Client: The target is a DUF2835 domain-containing protein from Gammaproteobacteria, possibly just one domain of it. Its sequence is: MSENEYHFSLNLSAAEYMQYYQGSAQSVVVTTYQGLRVKFPASALRPYVSEGGVHGQFVLLTDANNKMRDLRRI

The starting design, an 85-residue minibinder, is: MLKIEKKEENGEPYLIITVKGKAAAEAMALVLEETEYEDPDVMLIAIWSEDKAPVNISGKGKIKAYKLMLKIIKKFYKKLKKVEQ

Here is the predicted structure of the unmutated complex.
Amino acid sequence: MSENEYHFSLNLSAAEYMQYYQGSAQSVVVTTYQGLRVKFPASALRPYVSEGGVHGQFVLLTDANNKMRDLRRI
Amino acid sequence: MLKIEKKEENGEPYLIITVKGKAAAEAMALVLEETEYEDPDVMLIAIWSEDKAPVNISGKGKIKAYKLMLKIIKKFYKKLKKVEQ
């Protein structure tokens, strides 16, 4: 079993995050610390939403074919 | 160049779109930047750089996944045409 890790930070205000759930977009695009662009579903961030929005450092875990395994805040 | 693969893991099918070449990667990056919202039954993961843009589409809605794939492919060729113009 192989697993890839993509590390990035997010600092989305509550207003910015709500745009993903008000019908304008349902995907988030970030840039990893290594400079790769990553697109994943905004719903994966739902456990990490607070009154201030979504903040912190995250890791996206995928298999070798880029199927999502997990998204965690670290 | 654009390649489409259907793969399976634990009985669950998923779709992979890969592109090869700088112009193709640029076209796909443009598509991915402007992609509309996704259906909650379909998961799209894309990881791209200057010369690669693999896209994984998976989830419970098989027909929805194929529709998303077709939407991406249609937009891709539109962008590729402009990039190579």

Where does it sit?

Consultant: The binder's third strand pairs with the target strand running from L36 to P41, while neighbouring binder strands face the target loop around N65, N66 and K67. Every structure and binding outcome here comes from computation, not experiment. Each trial alters the best binder so far, called the parent sequence.

Client: Binder A46 makes a backbone hydrogen bond with target K39. True or false: A46F weakens binding.

Consultant: True, predicted binding is far weaker. The complex has no reliable pose, so contacts cannot explain it, but a phenylalanine ring may not fit where the strands pair.

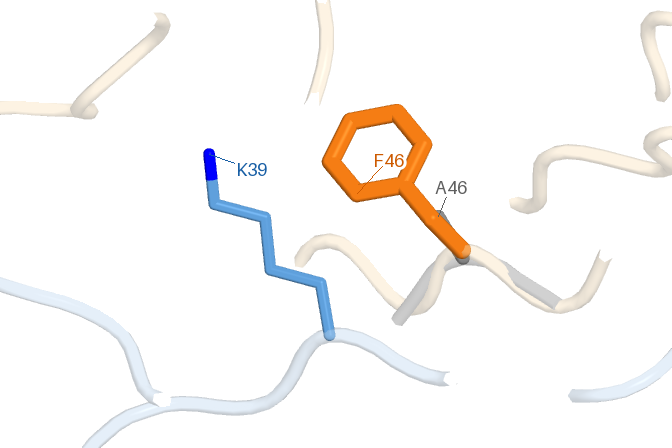
A46F beside target K39, with the old side chain gray, the new one orange and target residues blue. Each close-up shows one of several predicted models, with close polar atoms joined by dashes; only those that persist from model to model count as bonds in the text.

Client: Binder T35, in a loop, only grazes target K39. Say what T35Q does to the interaction.

Consultant: It tightens the modelled interaction greatly and enters the parent sequence. Glutamine rests against target Q26 and hydrogen-bonds to it, while binder E34 and Y37 gain contacts with target K39 and S24. The longer side chain may help seat the whole loop.

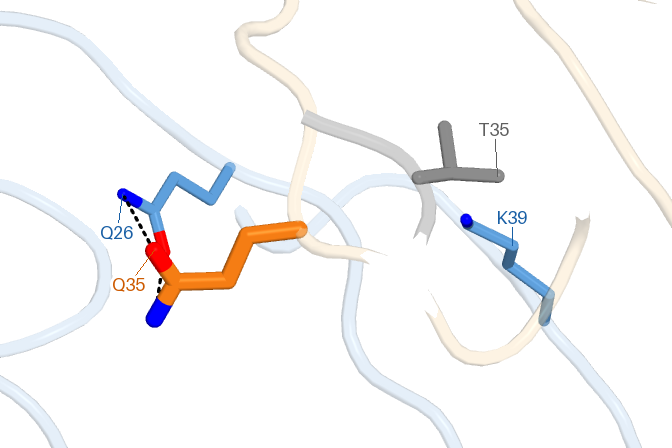
T35Q with target Q26 and K39.

Client: Binder Y14 and N56 hydrogen-bond to target N65, and binder W48 covers target V29, R37, V38 and K39. Estimate whether Y14E, W48D and N56Y together improve, impair or maintain binding.

Consultant: They likely impair it severely, and no dependable pose emerges. Losing two aromatic contacts is a plausible cause, but no single substitution can be blamed.

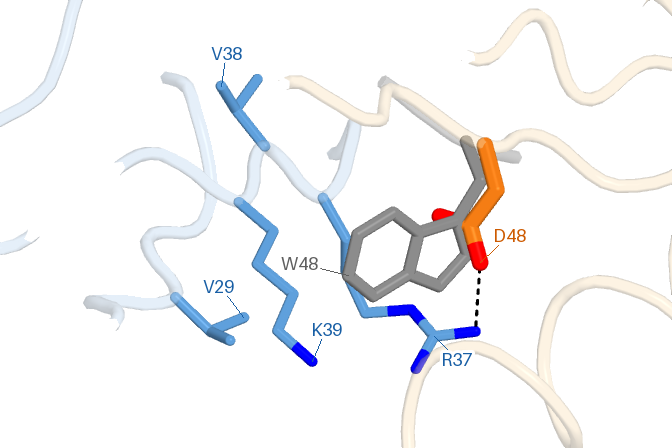
W48D with target V29, R37, V38 and K39.

Client: Binder E36 brushes target A25, Q26, S27 and K39. With E36P, is binding tightened or loosened?

Consultant: Loosened a great deal, by the look of the prediction. Proline makes no lasting contact, and binder E34 loses its backbone bond to target K39. The rigid ring may distort the loop, and it removes an acid near that lysine.

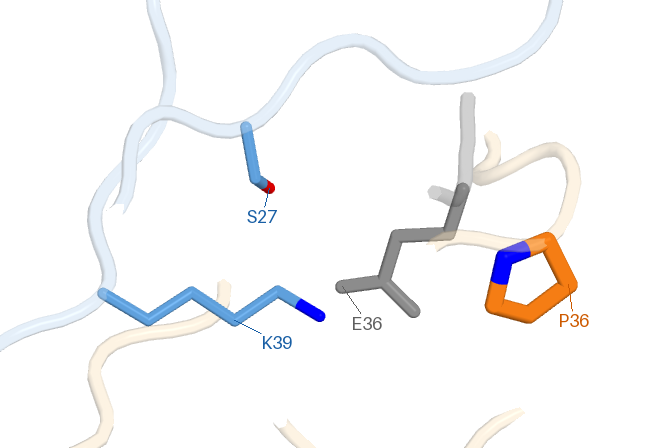
E36P with target S27 and K39.

Client: Binder P54, on the fourth strand, hardly reaches target N66. True or false: P54N weakens binding.

Consultant: False, predicted binding is stronger, and N54 joins the parent sequence. Asparagine hydrogen-bonds to target N66, probably supplying a polar partner that proline cannot.

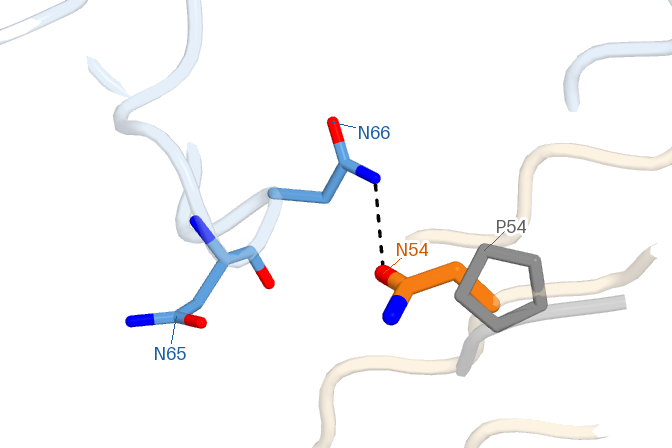
P54N with target N65 and N66.

Client: Binder L44 leans on target K39, W48 on target V29, R37 and K39, and N56 on target N66 and K67. Say what L44F, W48D and N56Q do together.

Consultant: They loosen the computed interaction sharply. Binder D48 forms salt bridges with target R37 and K39, F44 shifts to target P41, and Q56 loses the bond to target N65. The new charge pairs apparently cannot repay the lost contacts.

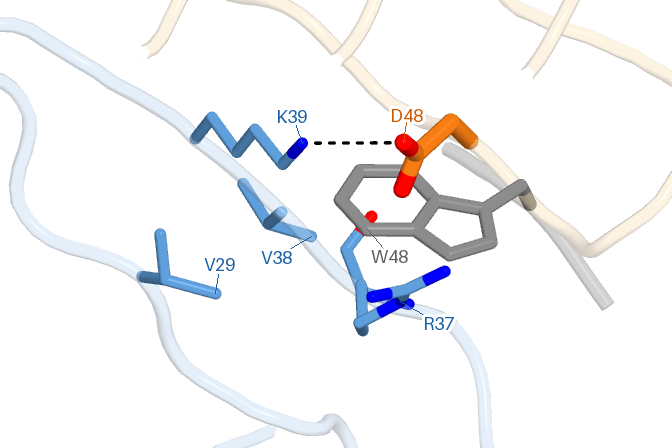
W48D with target V29, R37, V38 and K39.

Client: Binder E12 forms a salt bridge with target K67. Estimate how E12R affects binding.

Consultant: It likely maintains it, so the parent sequence stands. Arginine finds no stable partner, which suggests the bridge contributes little.

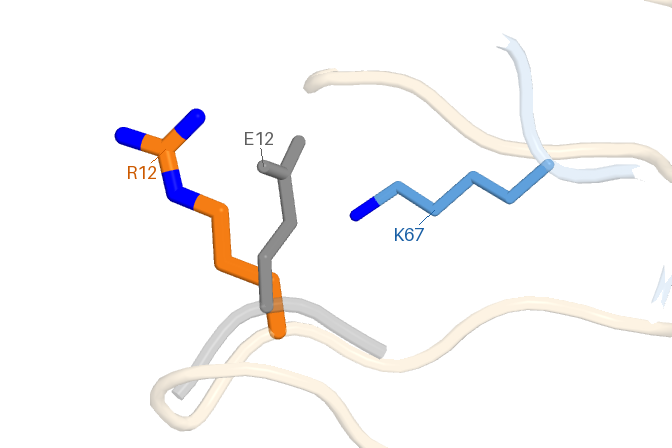
E12R with target K67.

Client: Binder N56 hydrogen-bonds to the backbone of target N65 and lies against N66 and K67. With N56Q alone, is binding tightened or loosened?

Consultant: Loosened, in the model. Glutamine keeps only the contact with target K67. One extra methylene probably carries the amide past its backbone partner.

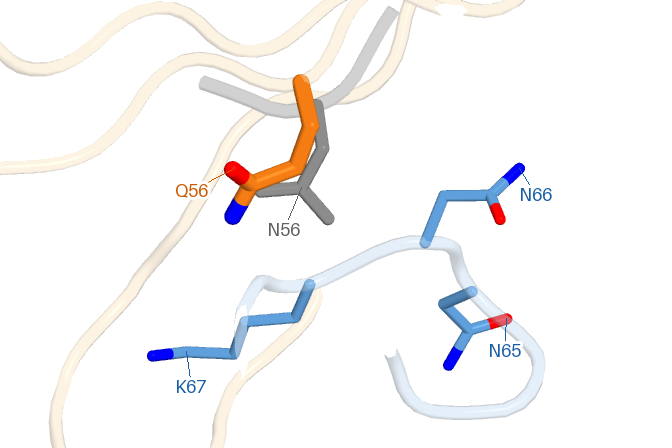
N56Q with target N65, N66 and K67.

Client: Binder I47 nestles among target Y6, L36, V38 and N66. True or false: I47L weakens binding.

Consultant: True, it is predicted to be weaker. Leucine touches the same four residues, so those contacts don't explain it. A side chain branched at the beta carbon may suit this strand better.

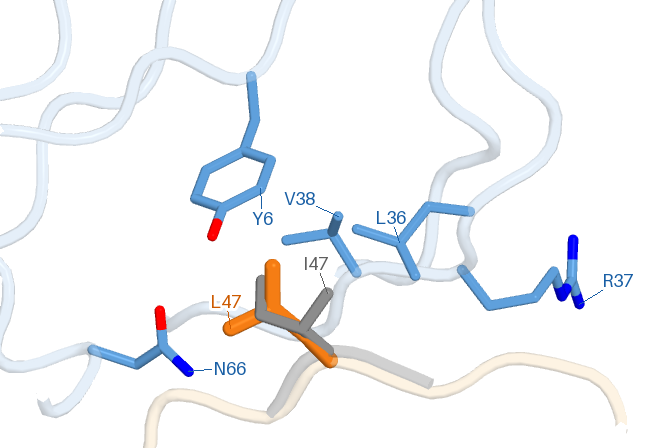
I47L with target Y6, L36, R37, V38 and N66.

Client: Binder E9 pairs with target K67 and R69, though it is near D63. Binder Q35 bonds to target K39 through its backbone, and L44 rests on that lysine. Say what E9K, Q35E and L44Y do.

Consultant: They loosen the predicted interaction. Binder E35 keeps the backbone bond and Y44 adds a hydrogen bond to target K39, but K9 loses both salt bridges and faces the positive target R69. Repulsion may contribute, though it isn't isolated.

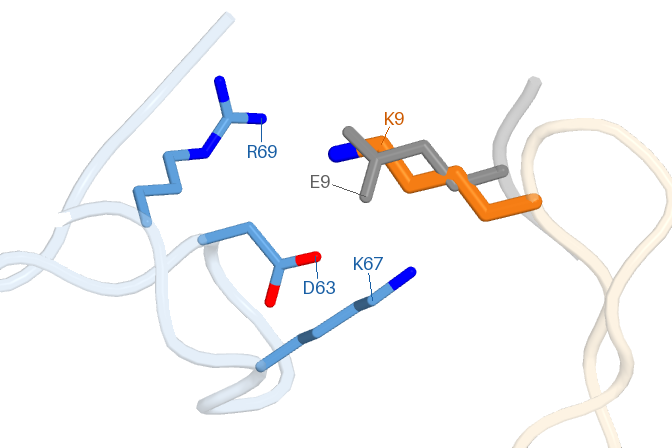
E9K with target D63, K67 and R69.

Client: Binder E33, in the helix, forms a salt bridge with target R37. Estimate the effect of E33Q.

Consultant: It likely maintains binding and is not adopted. Glutamine scarcely meets target R37, so this bridge also seems dispensable.

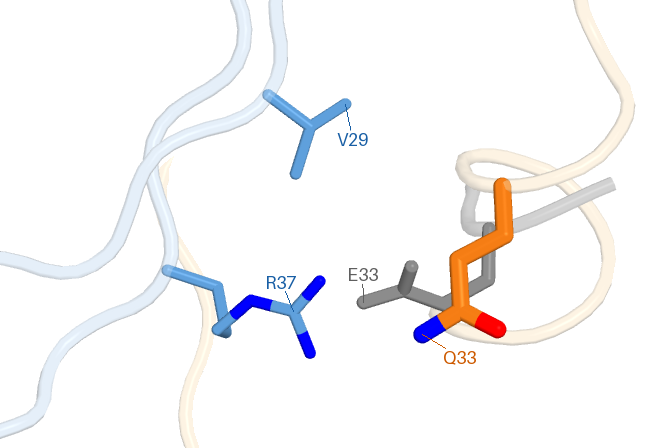
E33Q with target V29 and R37.

Client: The backbone of binder L32 hydrogen-bonds to target K39. With L32N, is binding tightened or loosened?

Consultant: Loosened, going by the prediction. Asparagine also bonds to target K39, but binder Q35 loses its bond there and E33 its bridge to target R37. Leucine may help hold the helix end in position.

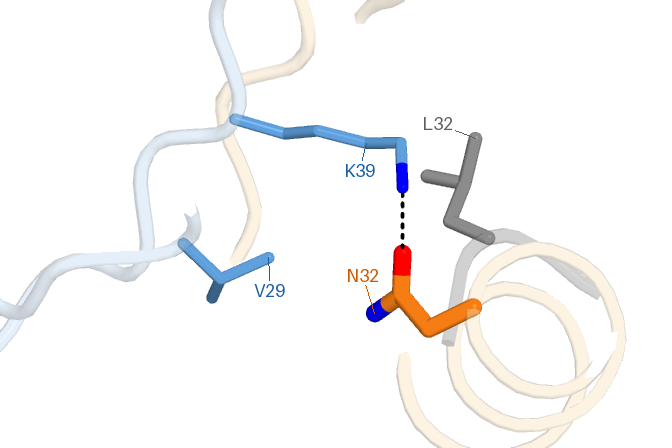
L32N with target V29 and K39, the old binder laid onto the new pose.

Client: Binder W48 lies across target V29, R37 and K39, and pairs with R37 through the backbone. True or false: W48E weakens binding.

Consultant: True, computed binding is weaker. Glutamate keeps its contacts with target R37 but leaves V29 and K39. Despite its positive charges, this patch seems to prefer a broad ring against the valine and the long basic side chains.

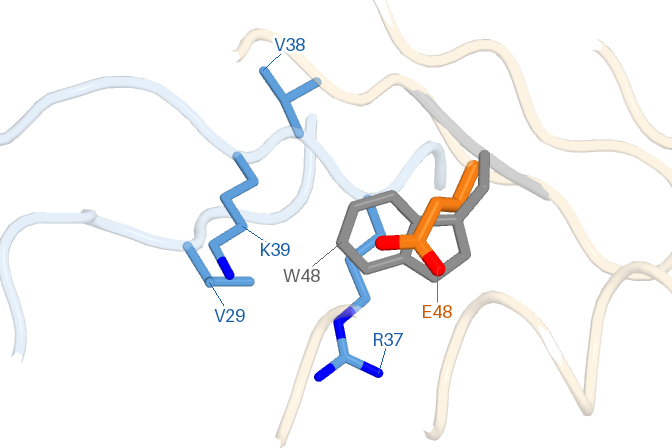
W48E with target V29, R37, V38 and K39.

Client: Binder A46 holds target K39 backbone to backbone. Say what A46L does.

Consultant: It loosens the modelled interaction greatly. Leucine keeps the bond and presses on target K39, but binder L44 loses that lysine and I47 loses target L36. As with phenylalanine, bulk here probably displaces the strand.

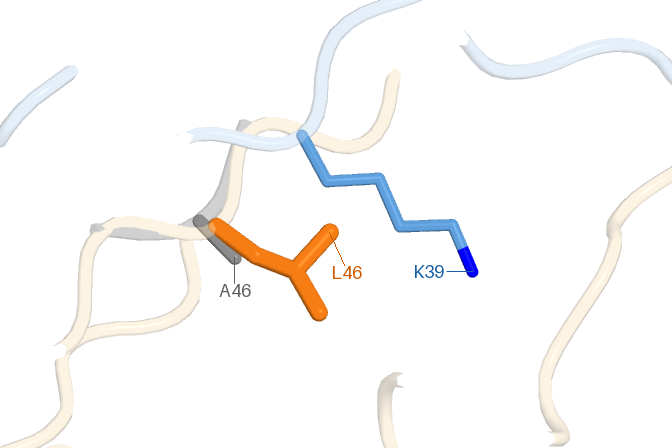
A46L with target K39.

Client: Binder Q35 has a backbone hydrogen bond to target K39. Estimate the effect of Q35L.

Consultant: It likely maintains binding, and glutamine stays. Leucine retains the bond and rests on target K39, so the earlier gain over threonine may not depend on an amide.

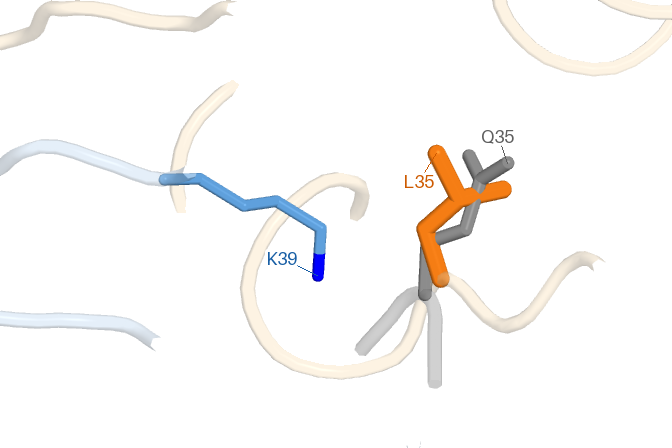
Q35L with target K39.

Client: Binder K7 touches target N65, N56 bonds to that residue's backbone, and A46 pairs with target K39. With K7E, A46G and N56Q, is binding tightened or loosened?

Consultant: Loosened markedly, in the prediction. Binder G46 keeps its pairing, but E7, Q56 and Y14 all lose target N65, with Q56 bonding to the backbone of target N66 and M68 instead. N56Q is unfavorable alone, and a flexible glycine in the strand may add to the cost.

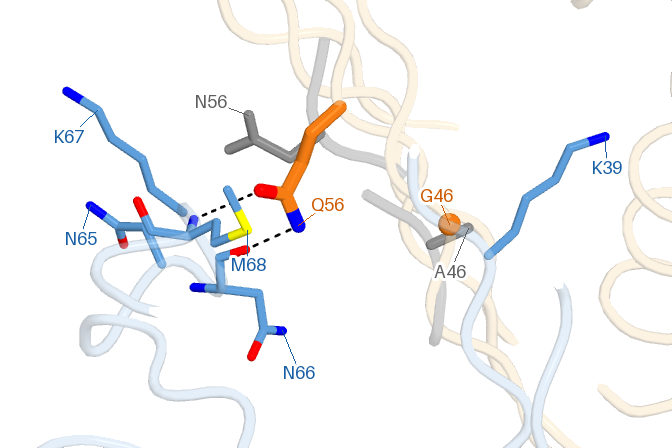
N56Q and A46G with target K39, N65, N66, K67 and M68.

Client: Binder E12 pairs with target K67, Y37 skims target A25 and Q26, and I47 contacts target Y6, L36, V38 and N66. True or false: E12Q, Y37N and I47V together weaken binding.

Consultant: False, predicted binding is stronger, and all three enter the parent sequence. Binder Q12 gives up the bridge, N37 hydrogen-bonds to target S24, and V47 keeps the hydrophobic contacts while I45 picks up target N66. The new bond and retained beta branching may help, but the credit cannot be divided.

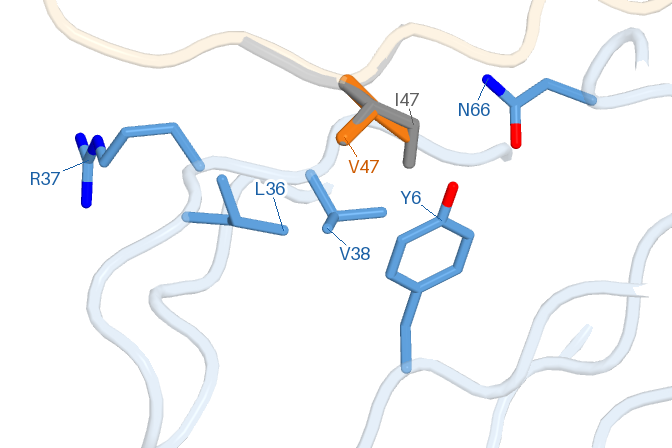
I47V with target Y6, L36, R37, V38 and N66.

Client: Binder E9 bridges to target K67 and R69, the backbone of E34 bonds to target K39, and Q35 now only grazes target Q26 and S27. Say what E9K, E34P and Q35R do.

Consultant: Nothing notable; the predicted interaction holds, and the parent sequence is unchanged. Binder K9 pairs with target D63 but remains near R69, P34 keeps the backbone bond, and R35 engages target Y20 and Q26. Gains and losses may cancel.

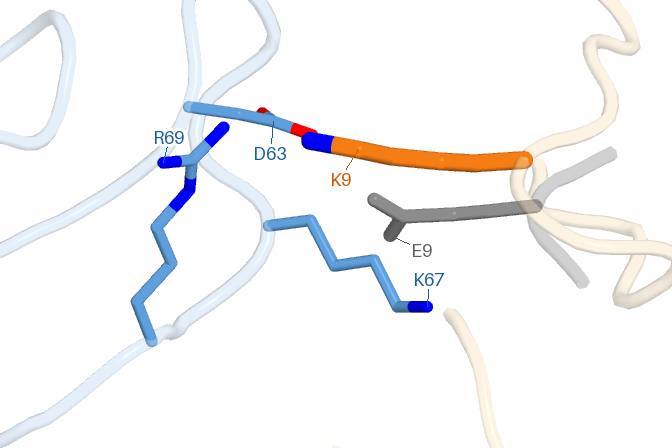
E9K with target D63, K67 and R69.

Client: Which design comes out best?

Consultant: The one carrying E12Q, T35Q, Y37N, I47V and P54N. It is predicted to bind far better than the start, with a confidently modelled interface. Its sequence is: MLKIEKKEENGQPYLIITVKGKAAAEAMALVLEEQENEDPDVMLIAVWSEDKANVNISGKGKIKAYKLMLKIIKKFYKKLKKVEQ

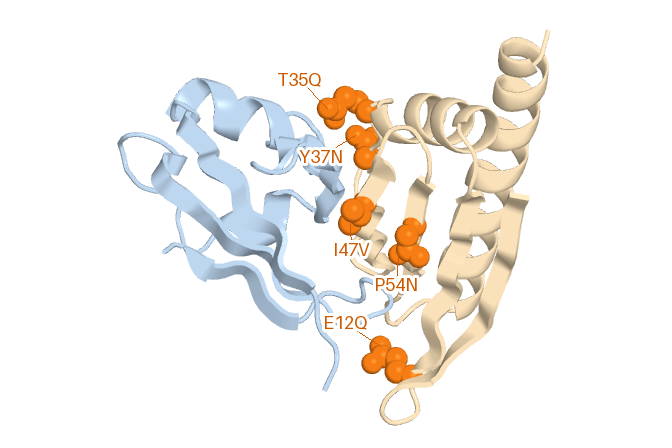
The final complex, with the target pale blue, the binder pale orange and side chains that differ from the start as orange spheres.

Client: What does this target want from a binder?

Consultant: The predictions favor a strand paired with target R37 and K39. Along it, they favor a small alanine at binder position 46, a beta-branched hydrophobic residue at 47 facing target Y6, L36 and V38, and tryptophan at 48. Binder M43 and I45 cover target P41, F40 and M68, though neither is varied here.

On one flank, asparagines at binder 54 and 56 suit target N66 and N65. On the other, the models prefer leucine at binder 32 and glutamine or leucine over threonine at 35, and asparagine at 37 belongs to a favorable combination.

They disfavor bulk at binder 46, leucine at 47, an acid at 48, glutamine at 56 and proline at 36. The salt bridges from binder 12 and 33 appear optional, so shape and well-placed hydrogen bonds seem to matter more than added charge pairs.